# Tuning a minibinder against an Fe2OG dioxygenase domain

The starting design was a helical minibinder of 65 residues, seated on a loop-rich surface of an Fe2OG dioxygenase domain-containing protein from Sphingomonadales.

Target sequence: MKNVWEVWTSAFTDAECDAIVKRAESYSEQDATIGFSGNLRSDLGYRTSTVRWLDAAREKDIVSRIMDFVRPSNRTNFGVEIDAPYELQFTEYRATNKGHYDWHQDVWLESPRPYARKLSVVVQLSQAQDYKGGEFEFFGLANPGETFLPRGSLLIFPSFLQHRVLPVLDGTRRSLVTWVEGPNWR

Starting binder sequence: SNSFSVERIVERFSPLLDDNRMEILKMLLQLLKNEQISLESFEALMKPHMPEETVKEILEAVKNS

Predicted starting complex, target first:
Amino acid sequence: MKNVWEVWTSAFTDAECDAIVKRAESYSEQDATIGFSGNLRSDLGYRTSTVRWLDAAREKDIVSRIMDFVRPSNRTNFGVEIDAPYELQFTEYRATNKGHYDWHQDVWLESPRPYARKLSVVVQLSQAQDYKGGEFEFFGLANPGETFLPRGSLLIFPSFLQHRVLPVLDGTRRSLVTWVEGPNWR
Amino acid sequence: SNSFSVERIVERFSPLLDDNRMEILKMLLQLLKNEQISLESFEALMKPHMPEETVKEILEAVKNS
Repeated sequence: MKNVWEVWTSAFTDAECDAIVKRAESYSEQDATIGFSGNLRSDLGYRTSTVRWLDAAREKDIVSRIMDFVRPSNRTNFGVEIDAPYELQFTEYRATNKGHYDWHQDVWLESPRPYARKLSVVVQLSQAQDYKGGEFEFFGLANPGETFLPRGSLLIFPSFLQHRVLPVLDGTRRSLVTWVEGPNWR
Repeated sequence: SNSFSVERIVERFSPLLDDNRMEILKMLLQLLKNEQISLESFEALMKPHMPEETVKEILEAVKNS
């Protein structure tokens, strides 16, 4: 592995991003939680956002488009054993409640599941001029910065990396998030 | 200096870690060897995933190579 994370600029067109937002509107909105299955909780000081869980089995064209970028990145850089994403999360961070997500990682090694989250994927769905704040940051690493700012950019990183979203100060930051799973880290 | 061998460190610590933690360690060692992360960042990225004493031993092995 040579790069800790990769960004594909212009991975999704504006029309494709509009279509994703429209599809997400057909799913129920709920407050975001933290923790793992069987121990989920709400902590607004730690995470403030709303989520819609899209059905990955129904949204196969979205999954296929994401995997068109993930597979080359994995082949040339990350080199982890992957299968598929099983979850799609549409996320909104709003200035009205200082939407944010504090330092976290996307994988829990104590899970009894035979599969683990391997690569985390974030698609930028908001135009840069439509919000302020909401920066994506990695702990102790170079940040994607302006390369991830344009709408339709796709960020890929190993799911064990600590990251956060800074508070949104104006407008709304929308993203589509998924986790490409595979056999436990091998 | 990044003179350590990723393979030798992985081999040394394989009896102490499960497969998941070993792959994370291997990836972090590659990043450190390629100078993509600092030693401070390497330590911080390991801490959530590994016992404190194991982190300390890995750091000593990296420094002493």

Helix 2 of the binder supplied most of the interface. Its I24, M27, L28 and L31 covered a hydrophobic patch formed by target M1, V4, V80, L109, P158 and F160. Binder N34 and Q36 hydrogen-bonded to the backbone at the target's N-terminus, while helix 3 leaned against target Q105, F139, G140 and F160.

All structures and binding outcomes here came from a computer model, and none was measured. Each trial made a change to the best design so far, called the baseline.

## Trial 1: D19L

D19L, in helix 2, was predicted to bind better than the starting design. The aspartate had only grazed target W185 and R186, whereas leucine settled against E81 and R186. Elsewhere, binder S41 lost its hydrogen bond to the backbone of target G140.

Leucine probably suited the spot because even charged side chains have nonpolar stems to lean on, and removing a negative charge near target E81 may also have helped. D19L entered the baseline.

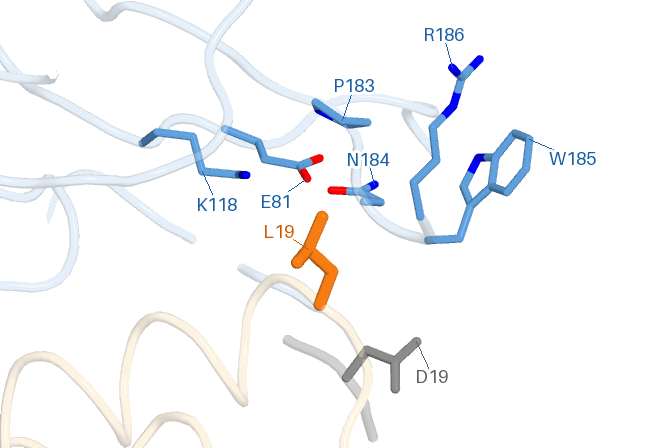
D19L beside target E81, K118 and P183 to R186, with the old side chain in gray, the new one in orange and target residues in blue. These views use one predicted model apiece and draw its polar contacts as dashes; some don't hold up in repeat predictions, and the text doesn't count them.

## Trial 2: R21I

Predicted affinity fell sharply with R21I. In the baseline, this helix 2 arginine lay against target L109. With isoleucine, the model could not place the binder reliably, so there were no new contacts to interpret and the cause remained unclear. A neighboring leucine was evidently no guarantee that a hydrophobic replacement would fit. The baseline kept R21.

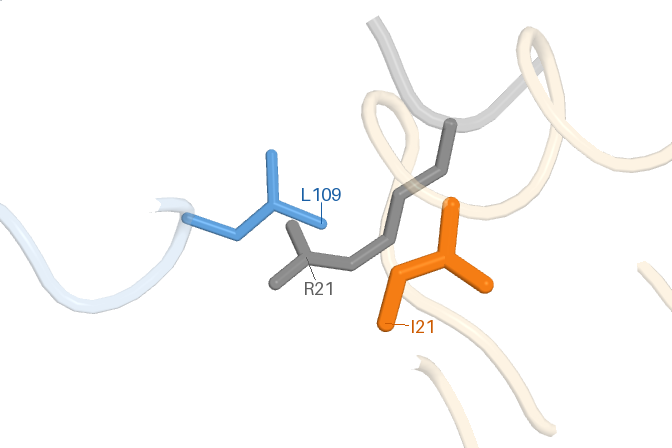
R21I shown with target L109.

## Trial 3: E23T

The calculation disfavored E23T. From helix 2, the glutamate had rested against target V80, hydrogen-bonded to the backbone of E81 and formed a salt bridge with K118. Threonine managed only a faint contact with V80. Binder L19 also lost touch with target E81, as did binder H49 with target L109.

A short, neutral side chain apparently could not stand in for a carboxylate on a long stem, and the change was dropped.

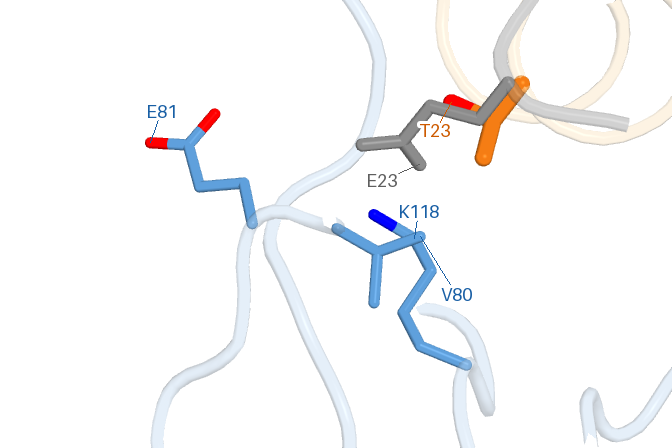
E23T with target V80, E81 and K118.

## Trial 4: H49F

With H49F, in helix 3, predicted affinity rose. The baseline histidine touched target L109 and F160. Phenylalanine kept both and extended to Q105 and V107, while binder L19 gained a backbone-to-backbone hydrogen bond with target N184.

This part of the target is mostly hydrophobic, so a larger ring with no polar nitrogens to bury was probably the better match. H49F was carried forward.

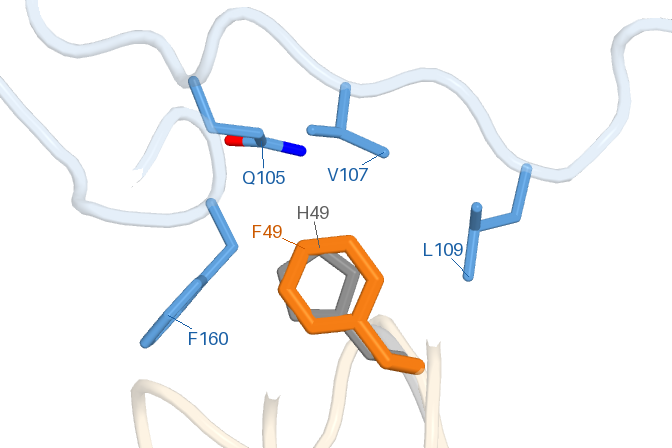
H49F among target Q105, V107, L109 and F160.

## Trial 5: Q30P

Q30P was predicted to bind much worse. The glutamine, in helix 2, had lain against target M1 and hydrogen-bonded to its backbone, but proline hardly reached that residue. Contacts shifted farther away too: binder L19 lost its contact with target E81 and its bond to N184, although binder S41 regained its bond to target G140.

Proline lacks the backbone NH that a helix relies on, so it may have distorted the main binding helix. Q30 stayed.

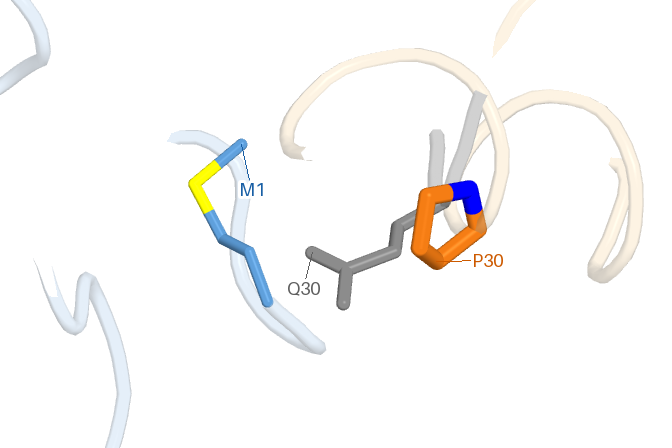
Q30P next to target M1.

## Trial 6: S41I

S41I was favored by the calculation. This helix 3 serine had only skimmed target F139 and G140, and isoleucine nestled against both. Binder D18 also picked up target W185, while binder A44 and L45 lost target F139 and binder M27 lost target F78.

The likely benefit was a fuller nonpolar fit against a loop where glycine leaves room for a bulky neighbor. S41I joined the baseline.

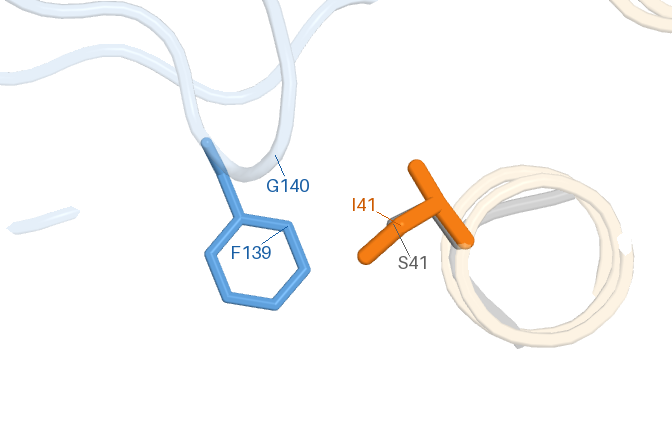
S41I alongside target F139 and G140.

## Trial 7: E23M

E23M brought a large fall in predicted affinity. Methionine lay against target K118 and W185, but the glutamate's salt bridge to K118, its hydrogen bond to the E81 backbone and its contact with V80 all disappeared. Binder L19 also came away from target E81 and P183.

Methionine had the length that threonine lacked, which suggested that reach without a polar tip was insufficient here. The baseline was unchanged.

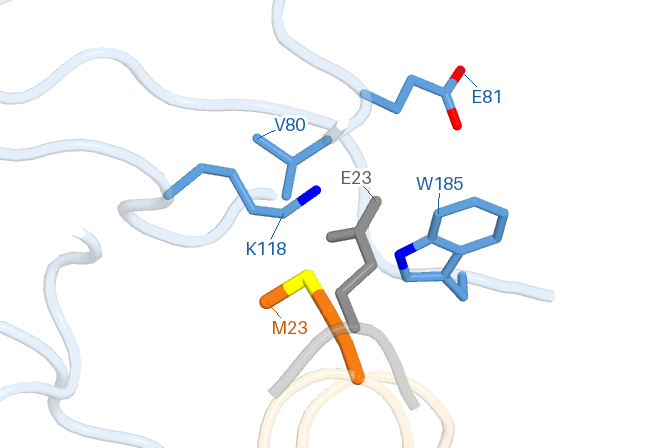
E23M with target V80, E81, K118 and W185.

## Trial 8: E23D

The calculation strongly disfavored E23D. Aspartate preserved the salt bridge with target K118 but, being a methylene shorter, lost the V80 contact and the bond to the E81 backbone. Binder L19 lost target E81 again, and binder N20 lost target K118.

Charge alone therefore seemed insufficient as well. Threonine, methionine and aspartate all gave up the backbone bond and the close fit to V80, suggesting that glutamate's length and carboxylate were needed together. E23 was retained.

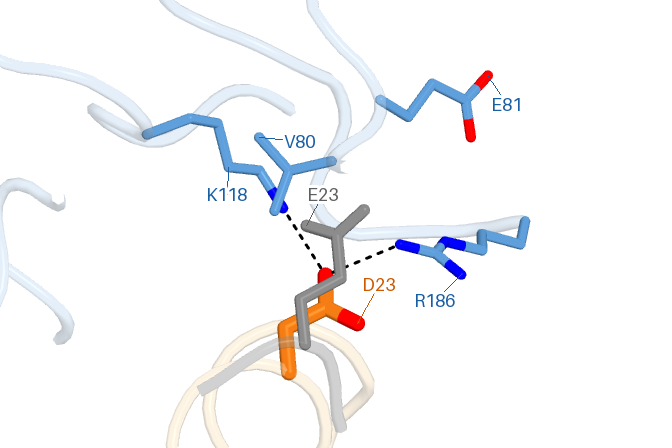
E23D with target V80, E81, K118 and R186.

## Trial 9: I37M

The design carrying I37M was predicted to bind better. In the loop between helices 2 and 3, both isoleucine and methionine rested on target L141. The differences appeared elsewhere: binder L19 gained packing with target N184 and binder N20 with target A116, while binder D18 left target W185 and binder R21 left target L109.

A flexible, unbranched side chain may have let the binder settle differently, but the local contacts did not explain the gain. I37M became part of the baseline.

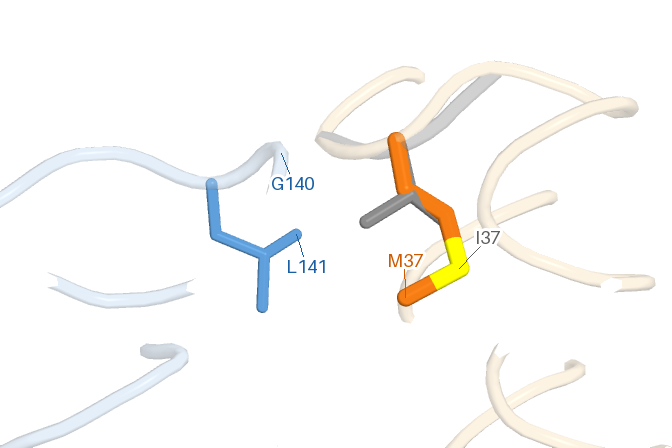
I37M near target G140 and L141.

## Trial 10: L19E

Predicted affinity dropped steeply with L19E. By this point, the leucine touched target E81 and the whole stretch from P183 to R186, with a backbone hydrogen bond to N184. Glutamate kept only W185 and R186. The backbones of binder S14 and L17 also lost their hydrogen bonds to target R186, and new contacts such as binder N20 with target N184 did not compensate.

As with the original aspartate, an acid here probably packed less well and may have been repelled by target E81. L19 remained in place.

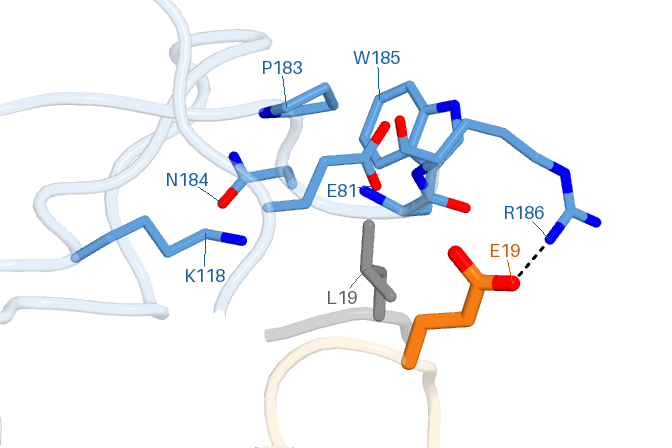
L19E beside target E81, K118 and P183 to R186.

## Trial 11: N20Q

N20Q left predicted affinity essentially level. The asparagine, in helix 2, sat against target A116 and K118. Glutamine kept A116, gave up K118 and hydrogen-bonded to the backbone of target R117, while its own backbone bonded to target N184.

The gains and losses may have canceled, particularly since new hydrogen bonds often just replace bonds to water. The baseline kept N20.

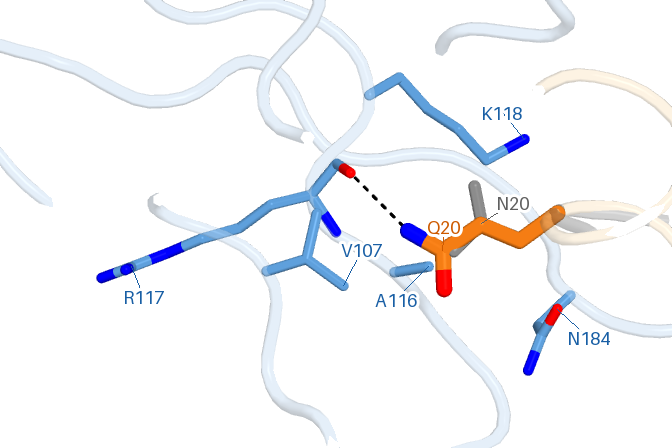
N20Q among target V107, A116, R117, K118 and N184.

## Trial 12: M27Y

M27Y was heavily disfavored by the calculation. From the middle of helix 2, methionine fitted among target M1, V80, P158 and F160. Tyrosine kept P158 and F160, reached F78 and hydrogen-bonded to the backbone of N3, but lost M1 and V80. Farther off, binder S14 and L17 lost their bonds to target R186, and binder L19 lost target E81.

The rigid ring probably fitted this hydrophobic patch poorly and shifted the binder, at a cost the new hydrogen bond could not repay. The change was discarded.

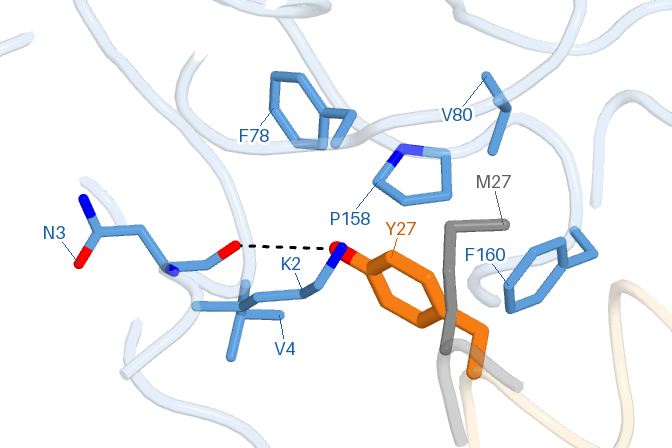
M27Y with target K2, N3, V4, F78, V80, P158 and F160.

## Trial 13: L19R

L19R was predicted to bind worse. Arginine preserved leucine's contacts with target E81, W185 and R186 and the backbone bond to N184, and it added a hydrogen bond to the W185 backbone. However, packing with P183 and N184 was lost, along with the bond from binder S14 to target R186.

Arginine's long stem may have partly imitated leucine without repelling E81, which would fit a milder penalty than glutamate's. Leucine stayed in the baseline.

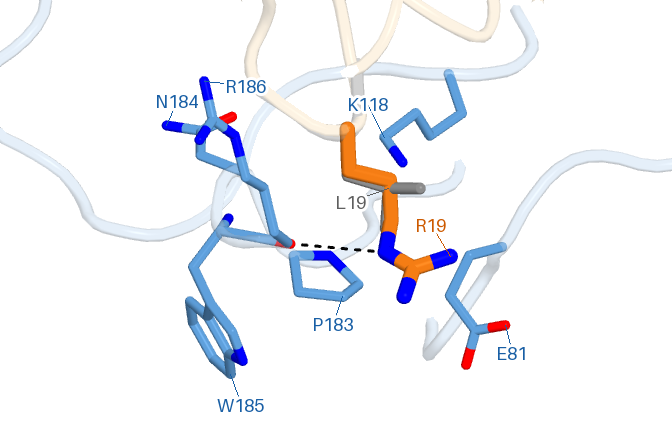
L19R beside target E81, K118 and P183 to R186.

## Trial 14: D18E

With D18E, predicted affinity fell a long way. The aspartate, in the loop before helix 2, had only brushed target N184, and glutamate found no lasting partner. Binder S14 and L17 lost their bonds to target R186, which instead formed a backbone bond with binder M22. Binder L19 lost target E81, and binder E23 ended up close to that residue's like charge.

The penalty seemed to come from this wider rearrangement, though the contacts did not reveal why an extra methylene caused it. D18 was kept.

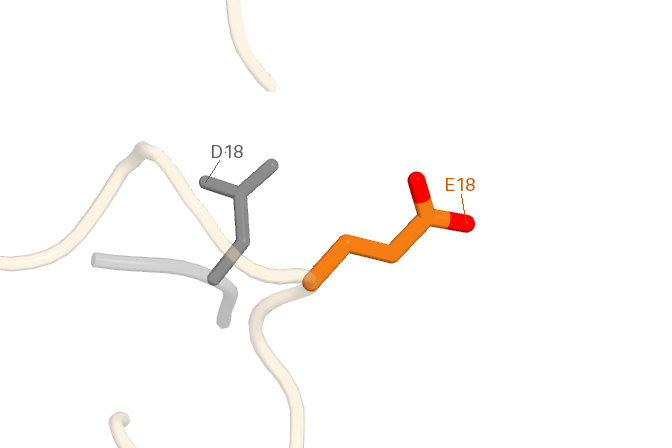
D18E with the old binder laid onto the new pose and no target residue near enough to draw.

## Trial 15: Q30I

Q30I was predicted to bind about as well as the baseline. Isoleucine stayed against target M1 but could not make glutamine's hydrogen bond to its backbone. That bond thus appeared dispensable, and the earlier proline penalty more likely reflected helix distortion or lost packing. The change was not adopted.

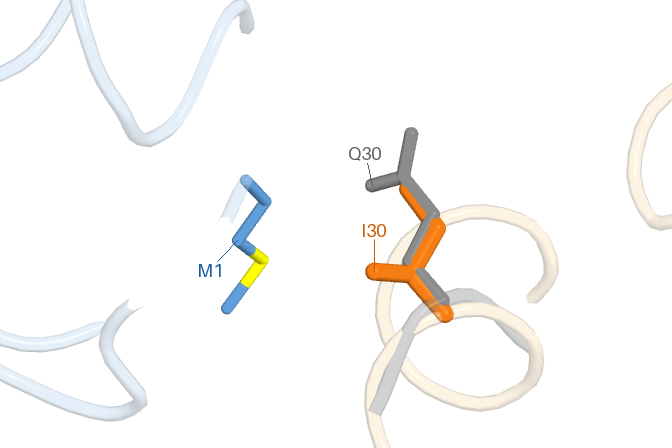
Q30I next to target M1.

## The final design and what the target wants

The best design was the baseline set in trial 9, combining D19L, I37M, S41I and H49F. It was predicted to bind far better than the start, with a confidently modelled interface.

Final binder sequence: SNSFSVERIVERFSPLLDLNRMEILKMLLQLLKNEQMSLEIFEALMKPFMPEETVKEILEAVKNS

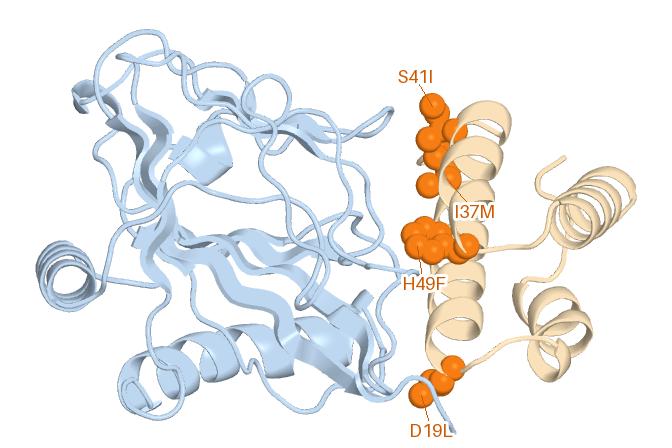
The whole final complex, with the target in pale blue, the binder in pale orange and the side chains changed by D19L, I37M, S41I and H49F as orange spheres.

The predictions favored a nonpolar face on helix 2, with binder I24, M27, L28 and L31 covering the patch around target F160 and M1. Of these, only position 27 was varied, and flexible methionine was much preferred to tyrosine. Around that core, the model favored leucine at binder position 19 against the target's C-terminal stretch, methionine at 37 on target L141, isoleucine at 41 on target F139 and G140, and phenylalanine at 49 against target V107, L109 and F160.

The clearest polar preference was glutamate at binder position 23, long enough to reach both target K118 and the E81 backbone. Hydrogen bonds lined the edges, from the backbones of binder S14 and L17 to target R186 and from binder N34 and Q36 to the target's N-terminal backbone. Binder position 20 tolerated glutamine and position 30 tolerated isoleucine.

On the binder, the predictions argued against charge at 19, a shorter or neutral residue at 23, and proline at 30. They also favored keeping D18 and R21, where the replacements tried were costly even though neither residue made a firm target contact in the final model.